The target is a 2'-5' RNA ligase family protein from Candidatus Saccharibacteria.

Target sequence: MSIIPQDNRITSFVIDRTYDYIMYDMTDLVRAMDFPRQAAGLSLKDDEFHLSLFAVREEYGLDEAAYRRLEQVSCQAGAAMTTEPELTGDFLKLTDDVTGRETIIALARWSELETWRDAIRKLIPRAEFIIPHITLYTNQKGALGYSDRHRDRVRVLDDAVMMTLRNISLRSKS

Starting antibody Fv, with each chain numbered sequentially: VH: EVQLQQSGPELVQPGASVKISCKTSGYTFIGNEIHWVKQSHGKSLEWIGGIDYQNGKTSYKQSFKDKATLTVDKSSSTAYMELNSLTSEDSAVYYCATKRKRYWGQGTLVTVSA VL: DILLTQSPAILSVSPGERVSFSCRASQSVIKFLHWFQQRINGSPRLLIEYASYSASGIPSRFSGSGSGTDFTLTINSVESEDIADYYCQQGFNLPLTFGSGTKLEIK

The two are predicted to dock like this:
């Protein structure tokens, strides 16, 4: 039985013009799993959970018309997808030593995501994509990006904490 | 801060149509959907439907599918609900709300009088 | 459609009392059950989402519990400003549905 409500499928891709991200709403999935409010000294986010799919970088040089095409292309490609993202059961602790920001992220996979990415690449051939993940826990508002550029942010997550979170994320598959 | 501002009250005759607006302001990361809810006097809330603010995709409760039409104008950040072929049963307060209903408009009273 | 049955229709309590509102779904909605307050002449206000998660800015005296078909909203010490109608709403299946409401009165 699906644990994801049908009404969340009206709009799942959100373009955040303040932060220039394309995101997918994961709040229903994460809330259904009922993660603990605290883990490893960090607090569970209290408002929303999302999968970051694409960061619009200044180096892409998009004007307003190109930005509108990006919105259209991403929504059209998203509407063709028939599956949902899944948590892999892997969790990482990320730290930015300069700001002191710490997060715990859940890794995700989405089998149709590469087709979506191909549609973006036709518009932006140099596009770099985010490693699919959901930020669950933080010590301060905001998140840390996680892509191939950010491998140095990874820190050791206590095995007991990791196993607890993994077991929770796998319960919905039984 | 997110705000939803609805158009003012409507007094109309049976058989007419009305178009209610819901202007959104402020940033919201999640909640690019606008949902519409009916509340008849002294009664509970009834979901009419929802619309994706960015691409215009809609979903309706079946009983409202021939009664209500939801649209969006992205350039003005305004969602609309048109109610057609009004009868006295359509007299109600109509609300717009964001996806998870953290933000609601102030309501629009529609009165259909013979 | 998922029917939400709220009971009782009216609660009449004294200030400072603990009060509980019941919402029962005709089929499981897992944790996709949300609670709203509506004061006279006001818009609905989200109190609790996903059965037990308080919305931003909601006083700590409000709490929610339950899963599946049986859900409870609790005010642990009622205040005069809590005079309102209270509604549950399920977000699991379309169409979204609301309960018939419980009116809270303060003696």
């Amino acid at each position: 039985m699906s644990i994801i409500p049908q009404d969340n499928r009206i709009t799942s891709f959100v373009i955040d013009r303040t932060y220039d991200y394309i995101m997918y709403d994961m709040t229903d999935l994460v809330r259904a799993m009922d993660f603990p409010r605290q883990a490893a000294g960090l607090s569970l986010k209290d408002d929303e959970f999302h999968l970051s799919l694409f960061a619009v970088r200044e180096e892409y040089g998009l004007d307003e018309a190109a930005y509108r095409r990006l919105e259209q292309v991403s929504c059209q490609a998203g509407a063709a997808m028939t599956t949902e993202p899944e948590l892999t059961g892997d969790f990482l602790k990320l730290t930015d030593d300069v700001t002191g920001r710490e997060t715990i992220i859940a890794l995700a996979r989405w089998s149709e995501l590469e087709t979506w990415r191909d549609a973006i690449r036709k518009l932006i051939p140099r596009a770099e994509f985010i490693i699919p993940h959901i930020t669950l826990y933080t010590n301060q508002k905001g998140a840390l990006g996680y892509s191939d550029r950010h491998r140095d942010r990874v820190r050791v997550l206590d095995d007991a904490v990791m196993m607890t979170l993994r077991n929770i994320s796998l319960r919905s598959k039984s | 801060e997110v705000q939803l501002q609805q158009s003012g009250p409507e007094l109309v005759q049976p058989g007419a149509s009305v178009k209610i607006s819901c202007k959104t302001s402020g940033y919201t990361f999640i909640g690019n959907e606008i949902h519409w809810v009916k509340q008849s006097h002294g009664k509970s809330l009834e979901w009419i439907g929802g619309i994706d603010y960015q691409n215009g995709k809609t979903s309706y409760k079946q009983s409202f599918k021939d009664k209500a039409t939801l649209t969006v104008d992205k350039s003005s950040s305004t969602a609309y609900m048109e109610l057609n072929s009004l009868t006295s049963e359509d007299s109600a307060v109509y609300y717009c709300a964001t996806k998870r209903k953290r933000y609601w408009g102030q309501g629009t009273l529609v009165t259909v009088s013979a | 459609d998922i029917l939400l049955t709220q009971s009782p229709a009216i609660l009449s309590v004294s200030p400072g009392e603990r009060v509980s509102f019941s919402c029962r779904a005709s089929q499981s909605v897992i944790k996709f059950l949300h609670w709203f307050q509506q004061r006279i002449n006001g818009s609905p206000r989200l109190l609790i989402e996903y059965a037990s998660y308080s919305a931003s800015g909601i006083p700590s005296r409000f709490s929610g519990s339950g899963s599946g078909t049986d859900f409870t909203l609790t005010i642990n010490s009622v205040e005069s400003e809590d005079i309102a109608d209270y509604y549950c709403q399920q977000g699991f299946n379309l169409p979204l549905t609301f309960g018939s409401g419980t009116k809270l009165e303060i003696k």

Nothing here was measured, and every structure and outcome is a computed prediction.

The first design carried light S52D, and the modelled interface was essentially unchanged. The serine had only grazed the target's Arg37, whereas the aspartate formed a salt bridge with it. The new negative charge also sat near the target's Asp34, so repulsion may have cancelled the gain. The starting sequence remained the parent.

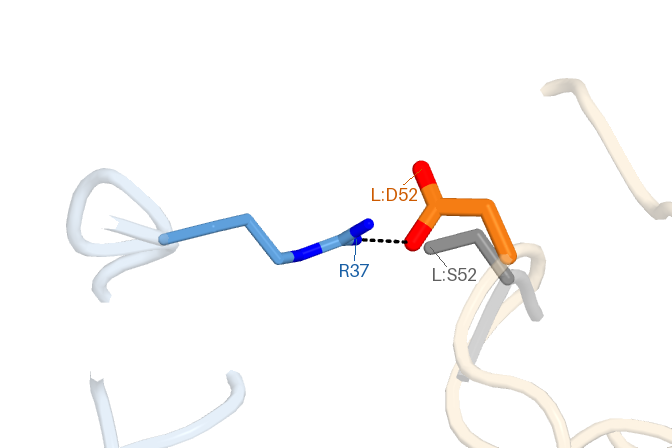
Light S52D beside the target's Arg37, with the old side chain in gray, the new one in orange and the target in blue. Dashes in these pictures mark polar contacts in a single prediction; some don't hold up in repeat predictions, and the text doesn't count them.

Heavy F29N and E33F, together with light G91E, were predicted to bind far more weakly, and the antibody could no longer be placed reliably. Heavy Phe29 had covered a patch including the target's Val14 and Met23, which a small, polar asparagine would struggle to do. Heavy Glu33 had hydrogen-bonded to the backbone of target Thr11, something a phenylalanine side chain cannot do. Light Glu91 also added acid near the target's Asp7. Any of these could have been responsible.

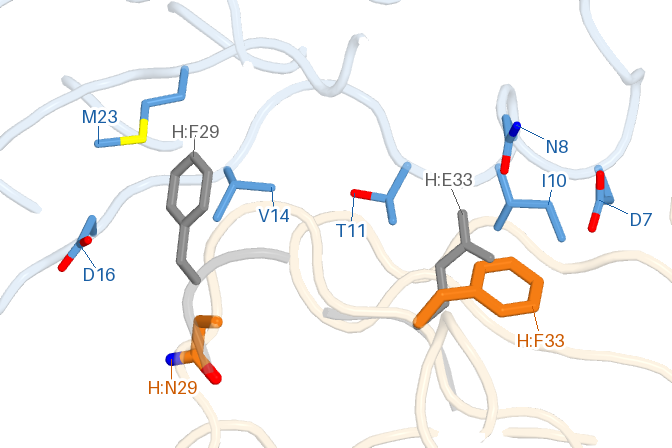
Heavy F29N and E33F overlaid on the parent's pose, with target residues including Ile10, Thr11, Val14 and Met23.

With heavy G50N and light E49D, the modelled interface deteriorated sharply. Heavy position 50 only brushed the target's Ile10 before and after, and light Asp49 came marginally into reach of target Arg31. Light Leu94 even gained a backbone hydrogen bond to target Gln6. These contacts did not explain the decline.

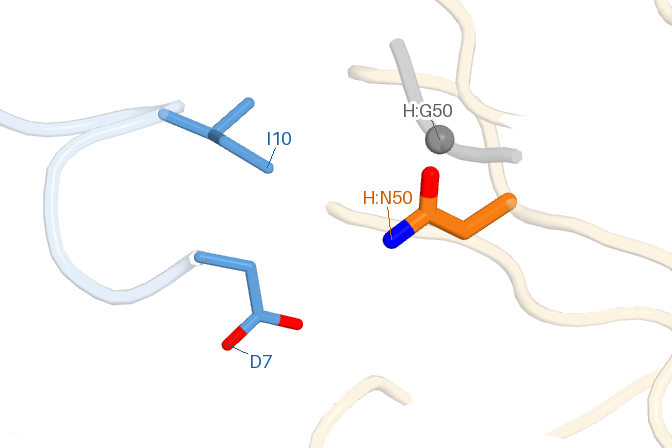
Heavy G50N with the target's Asp7 and Ile10.

Pairing heavy I30E with heavy K99L gave much weaker predicted binding and no dependable structure for the complex. Heavy Ile30 had rested against the target's Asp25 and Glu48, and heavy Lys99 had formed a salt bridge with that same Asp25. The pair thus added a negative charge beside two acids and removed a positive one, a plausibly poor trade.

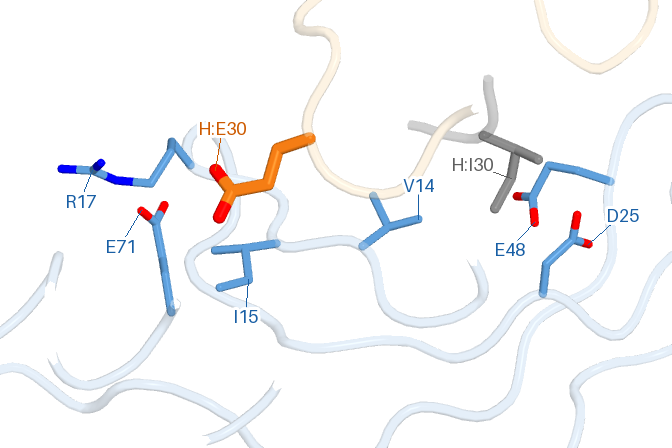
Heavy I30E overlaid on the parent's pose, with target residues including Asp25 and Glu48.

Heavy I30K and H35I also made the modelled interface deteriorate greatly, leaving the binding geometry uncertain. A lysine might have been expected to suit the acids beside heavy Ile30, so charge alone offered no explanation. Heavy His35 had hardly reached the target's Ile10, but replacing it could have disturbed the antibody's own packing.

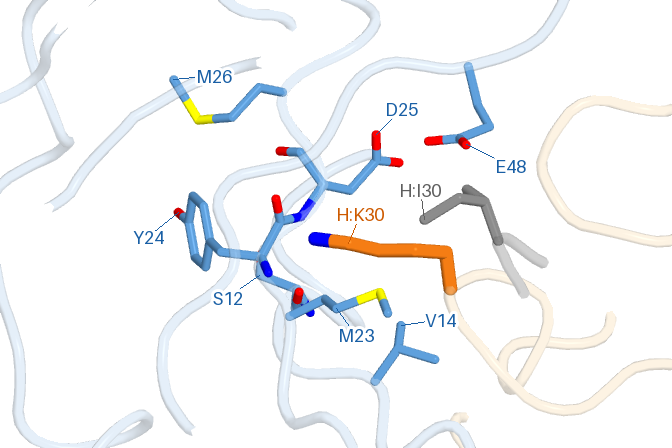
Heavy I30K overlaid on the parent's pose, with target residues including Val14, Asp25 and Glu48.

The next design combined heavy I30D with light F32L and G91N and was predicted to bind far more weakly. No trustworthy arrangement emerged. The aspartate again brought acid toward the target's Asp25 and Glu48. Leucine offered less surface than light Phe32, which had spanned target Ile3, Pro5, Asp28 and Ala32, while asparagine added bulk near target Pro5 and Asp7. Their effects could not be separated.

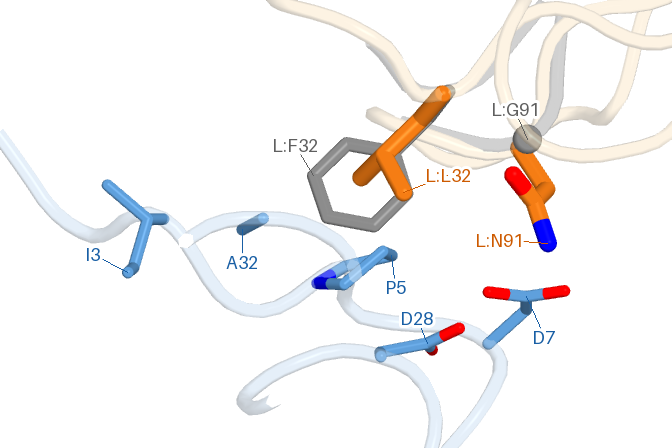
Light F32L and G91N overlaid on the parent's pose, with the target's Ile3, Pro5, Asp7, Asp28 and Ala32.

For heavy I30R, D52L and T58A, the modelled interface deteriorated severely and the complex was again unresolved. Heavy Asp52 had lain at the edge of the target's Ile10 and Thr11, and heavy Thr58 had made no lasting contact. Charges of both signs at heavy position 30 had now accompanied large losses, suggesting that an uncharged residue suited it better, although none had been tested alone.

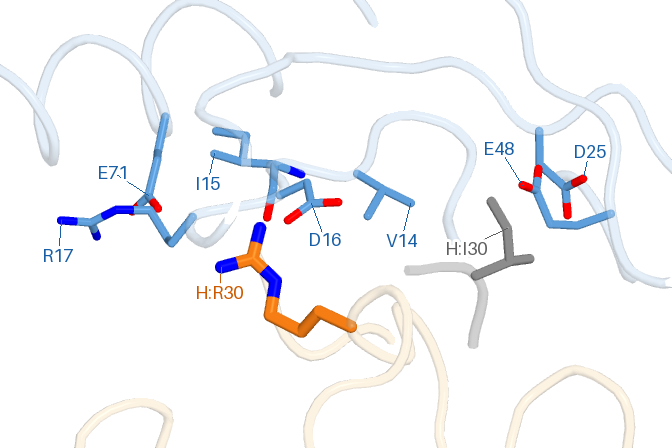
Heavy I30R overlaid on the parent's pose, with target residues including Val14, Asp25 and Glu48.

Heavy D52N, light F32L and light S52D together were predicted to bind more tightly. Where the aspartate had made little contact, heavy Asn52 lay against the target's Ile10 and hydrogen-bonded to its backbone and to target Ser12. An amide can donate hydrogen bonds that a carboxylate cannot, which may explain the fit. Light Asp52 bridged to target Arg37, while light Leu32 kept only the contact with target Asp28.

Elsewhere, heavy Arg100 and Arg102 both gained salt bridges to the target's Asp47, though light Tyr53 lost its hydrogen bond to target Asp34. Since S52D alone had been neutral, the benefit probably required at least one of the other mutations. All three entered the parent sequence.

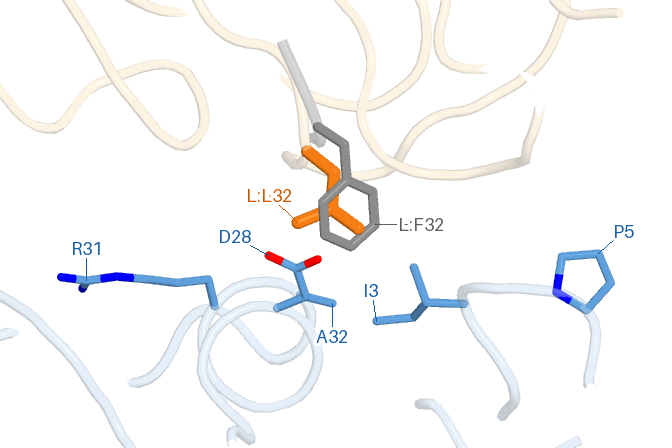
Light F32L with the target's Ile3, Pro5, Asp28, Arg31 and Ala32.

Adding heavy F29L, I30T and K57W left predicted binding about where it was. Heavy Leu29 largely withdrew from the target's Val14, Asp16 and Met23, but heavy Thr30 took over the latter two, perhaps compensating. Heavy Trp57 traded the lysine's contacts with target Arg9 and Ile10 for one with target Ala79, and both salt bridges to target Asp47 disappeared. The parent sequence was retained.

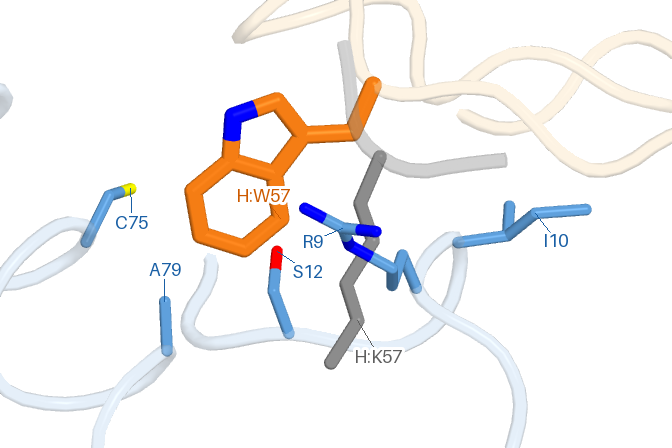
Heavy K57W with target residues including Arg9, Ile10 and Ala79.

Light K31Y alone caused the modelled interface to deteriorate drastically, with no credible placement on the target. The lysine had lain along the target's Asp34 and formed a salt bridge with it. Tyrosine removed the charge and put a rigid ring in place of a flexible chain, and either change could have mattered.

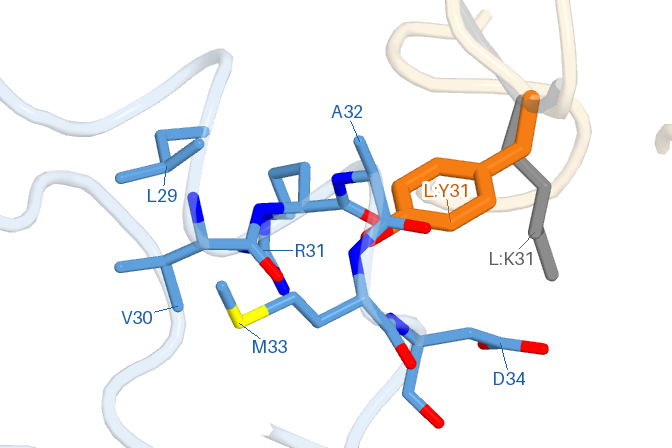
Light K31Y overlaid on the parent's pose, with target residues including Arg31, Ala32 and Asp34.

Another single mutation, heavy K99H, was predicted to bind much more weakly, and its position on the target was uncertain. The lysine had both hydrogen-bonded to the target's Thr11 and paired with target Asp25. Histidine is shorter and mostly uncharged at neutral pH, so it probably could not do both jobs. This also fitted the earlier loss involving K99L.

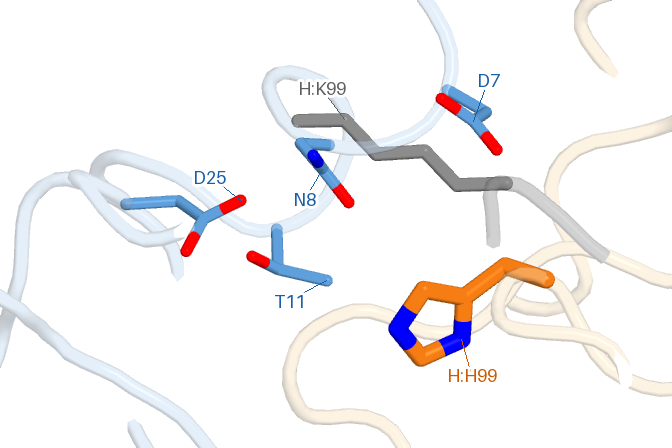
Heavy K99H with the target's Asp7, Asn8, Thr11 and Asp25.

With light I30V, the modelled interface improved. The isoleucine had contacted the target's Ala32, whereas the smaller valine reached both Ala32 and Ile3. Light Leu32 gained contact with target Pro5, and new hydrogen bonds joined heavy Asn55 to target Ser12 and light Tyr53 to target Arg37. Trimming one carbon may have let the surfaces settle together better. The parent sequence now included this valine.

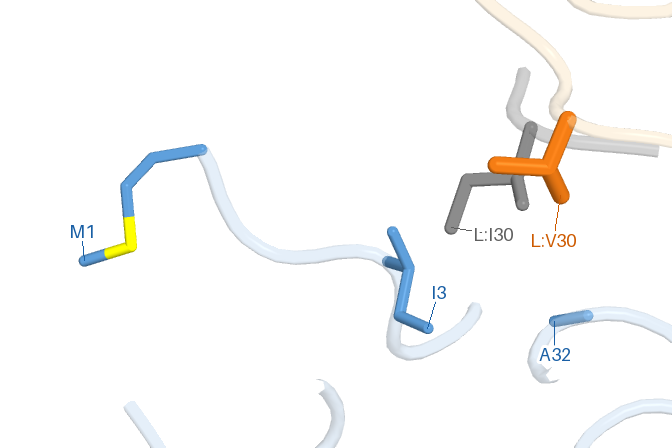
Light I30V with the target's Met1, Ile3 and Ala32.

Tighter binding was predicted for light F92Y with N93R. Light Phe92 had lain along the target's Ile3, Ile4 and Pro5, with a backbone hydrogen bond to target Gln6. The tyrosine stayed against Pro5, hydrogen-bonded to the Ile3 backbone and used its own backbone to bond with target Arg9. Light Asn93 had only rested against Gln6, but the longer, positive arginine contacted Pro5 and formed a salt bridge with target Asp7. Light Leu94 added a backbone hydrogen bond to Asp7 as well. Both mutations were carried forward.

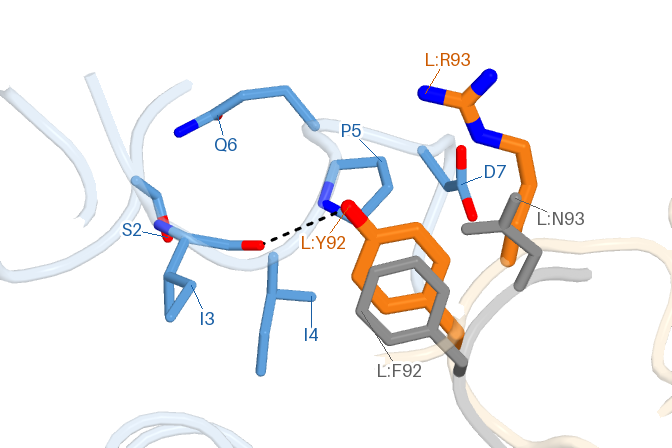
Light F92Y and N93R with the target's Ser2 through Asp7.

Heavy Q54V and light Y50W made the modelled interface deteriorate steeply, and no reliable complex was obtained. Heavy Gln54 had only skimmed the target, but light Tyr50 had nestled against target Thr27, Asp28 and Arg31 and hydrogen-bonded to Asp28. Tryptophan is larger and lacks the hydroxyl, making it the likelier cause, though it was never tried alone.

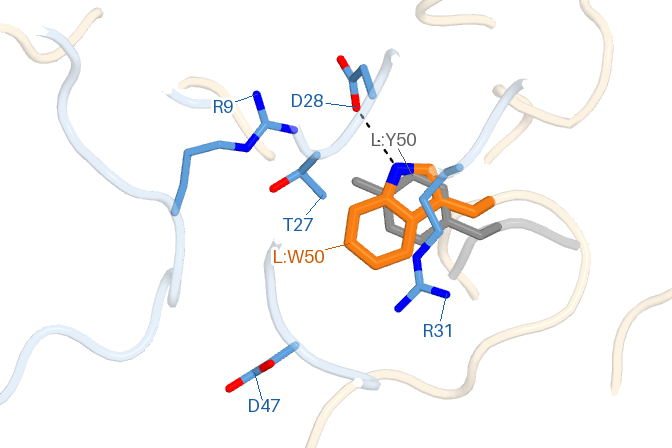
Light Y50W with target residues including Thr27, Asp28 and Arg31.

Predicted binding held roughly steady with light V30R and Y92F. The arginine preserved the valine's contacts with target Ile3 and Ala32 and added a hydrogen bond to the Ala32 backbone. The phenylalanine lay against target Ile4 and Pro5 but lacked the tyrosine's hydrogen bonds. Light Lys31 also lost its salt bridge, suggesting that the earlier K31Y result involved more than charge. Neither mutation was kept.

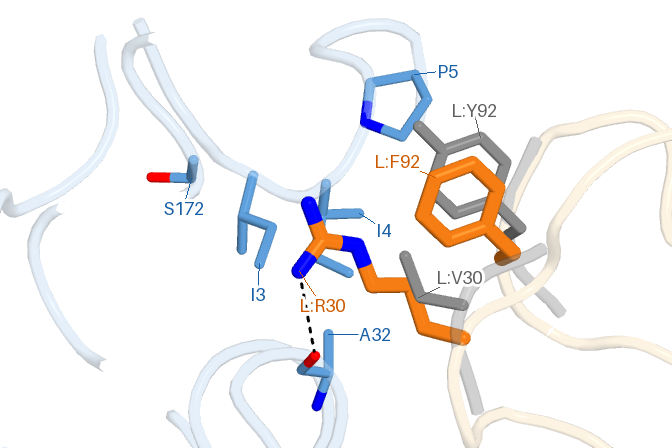
Light Y92F and V30R with target residues including Ile3, Ile4, Pro5 and Ala32.

A design with heavy I30T, light L32F and light R93G was predicted to bind more weakly. Heavy position 30 made little contact with either side chain, and light Phe32 exchanged target Ile4 for Pro5. Glycine gave up the arginine's hold on target Pro5 and Asp7, while heavy Glu33 and Asn55 lost hydrogen bonds to the target's Thr11 backbone and Ser12. These lost polar contacts may have outweighed the extra packing gained by heavy Phe29.

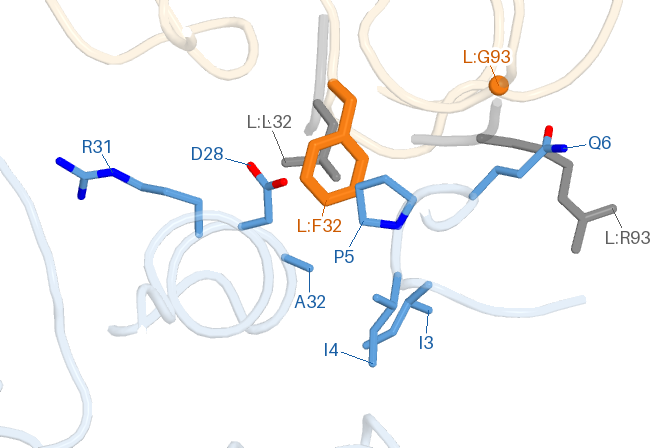
Light L32F and R93G with target residues including Ile4, Pro5, Gln6 and Asp28.

Light G91R caused the modelled interface to deteriorate. The glycine had scarcely met the target, and the arginine made a new salt bridge with target Asp28. However, light Arg93 lost its bridge to target Asp7, and light Tyr92 and Leu94 lost their backbone hydrogen bonds to target Arg9 and Asp7. Fitting in the large side chain apparently disturbed the rest of the loop.

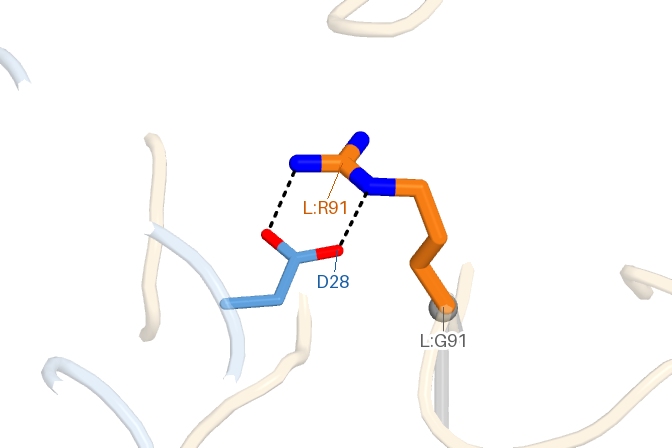
Light G91R with the target's Asp28.

The best design overall carried heavy D52N and light I30V, F32L, S52D, F92Y and N93R. It was predicted to bind far more tightly than the starting antibody, with a confidently modelled interface.

Final sequence: VH: EVQLQQSGPELVQPGASVKISCKTSGYTFIGNEIHWVKQSHGKSLEWIGGINYQNGKTSYKQSFKDKATLTVDKSSSTAYMELNSLTSEDSAVYYCATKRKRYWGQGTLVTVSA VL: DILLTQSPAILSVSPGERVSFSCRASQSVVKLLHWFQQRINGSPRLLIEYADYSASGIPSRFSGSGSGTDFTLTINSVESEDIADYYCQQGYRLPLTFGSGTKLEIK

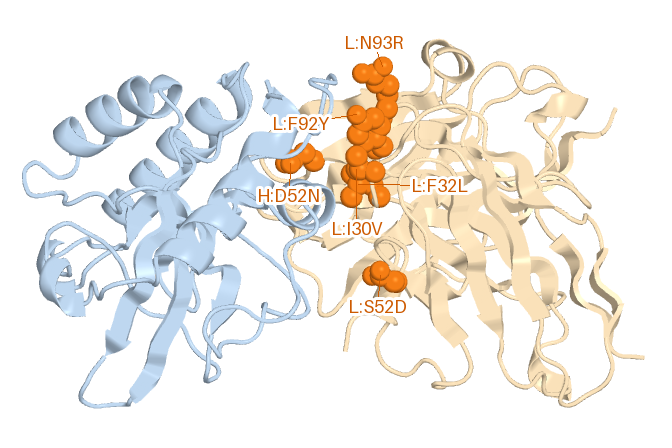
The final complex, with the target in pale blue, the antibody in pale orange and the side chains that differ from the start as orange spheres.

For this target, the predictions favored positive side chains placed against its acids: heavy Lys99 at Asp25, heavy Arg100 and Arg102 at Asp47, light Lys31 at Asp34 and light Arg93 at Asp7. Single mutations supported the two lysines most directly. The target's Ile10 to Ser12 stretch suited the hydrogen-bonding groups of heavy Glu33, Asn52 and Asn55. Its Ile3, Ile4 and Ala32 were served by the modest hydrophobic side chains of light Val30 and Leu32, and its Pro5 by an aromatic ring at light 92. Light Tyr50 and Tyr53 supplied both rings and hydroxyls around target Asp28, Arg31 and Arg37, with light Asp52 an optional partner for Arg37.

The predictions argued against replacing either lysine or putting a large side chain at light 91. Less certainly, because other mutations came along, they disfavored a charge at heavy 30, tryptophan at light 50 and glycine at light 93. A new salt bridge did not by itself improve predicted binding when it came with a nearby like charge or cost its neighbors their contacts.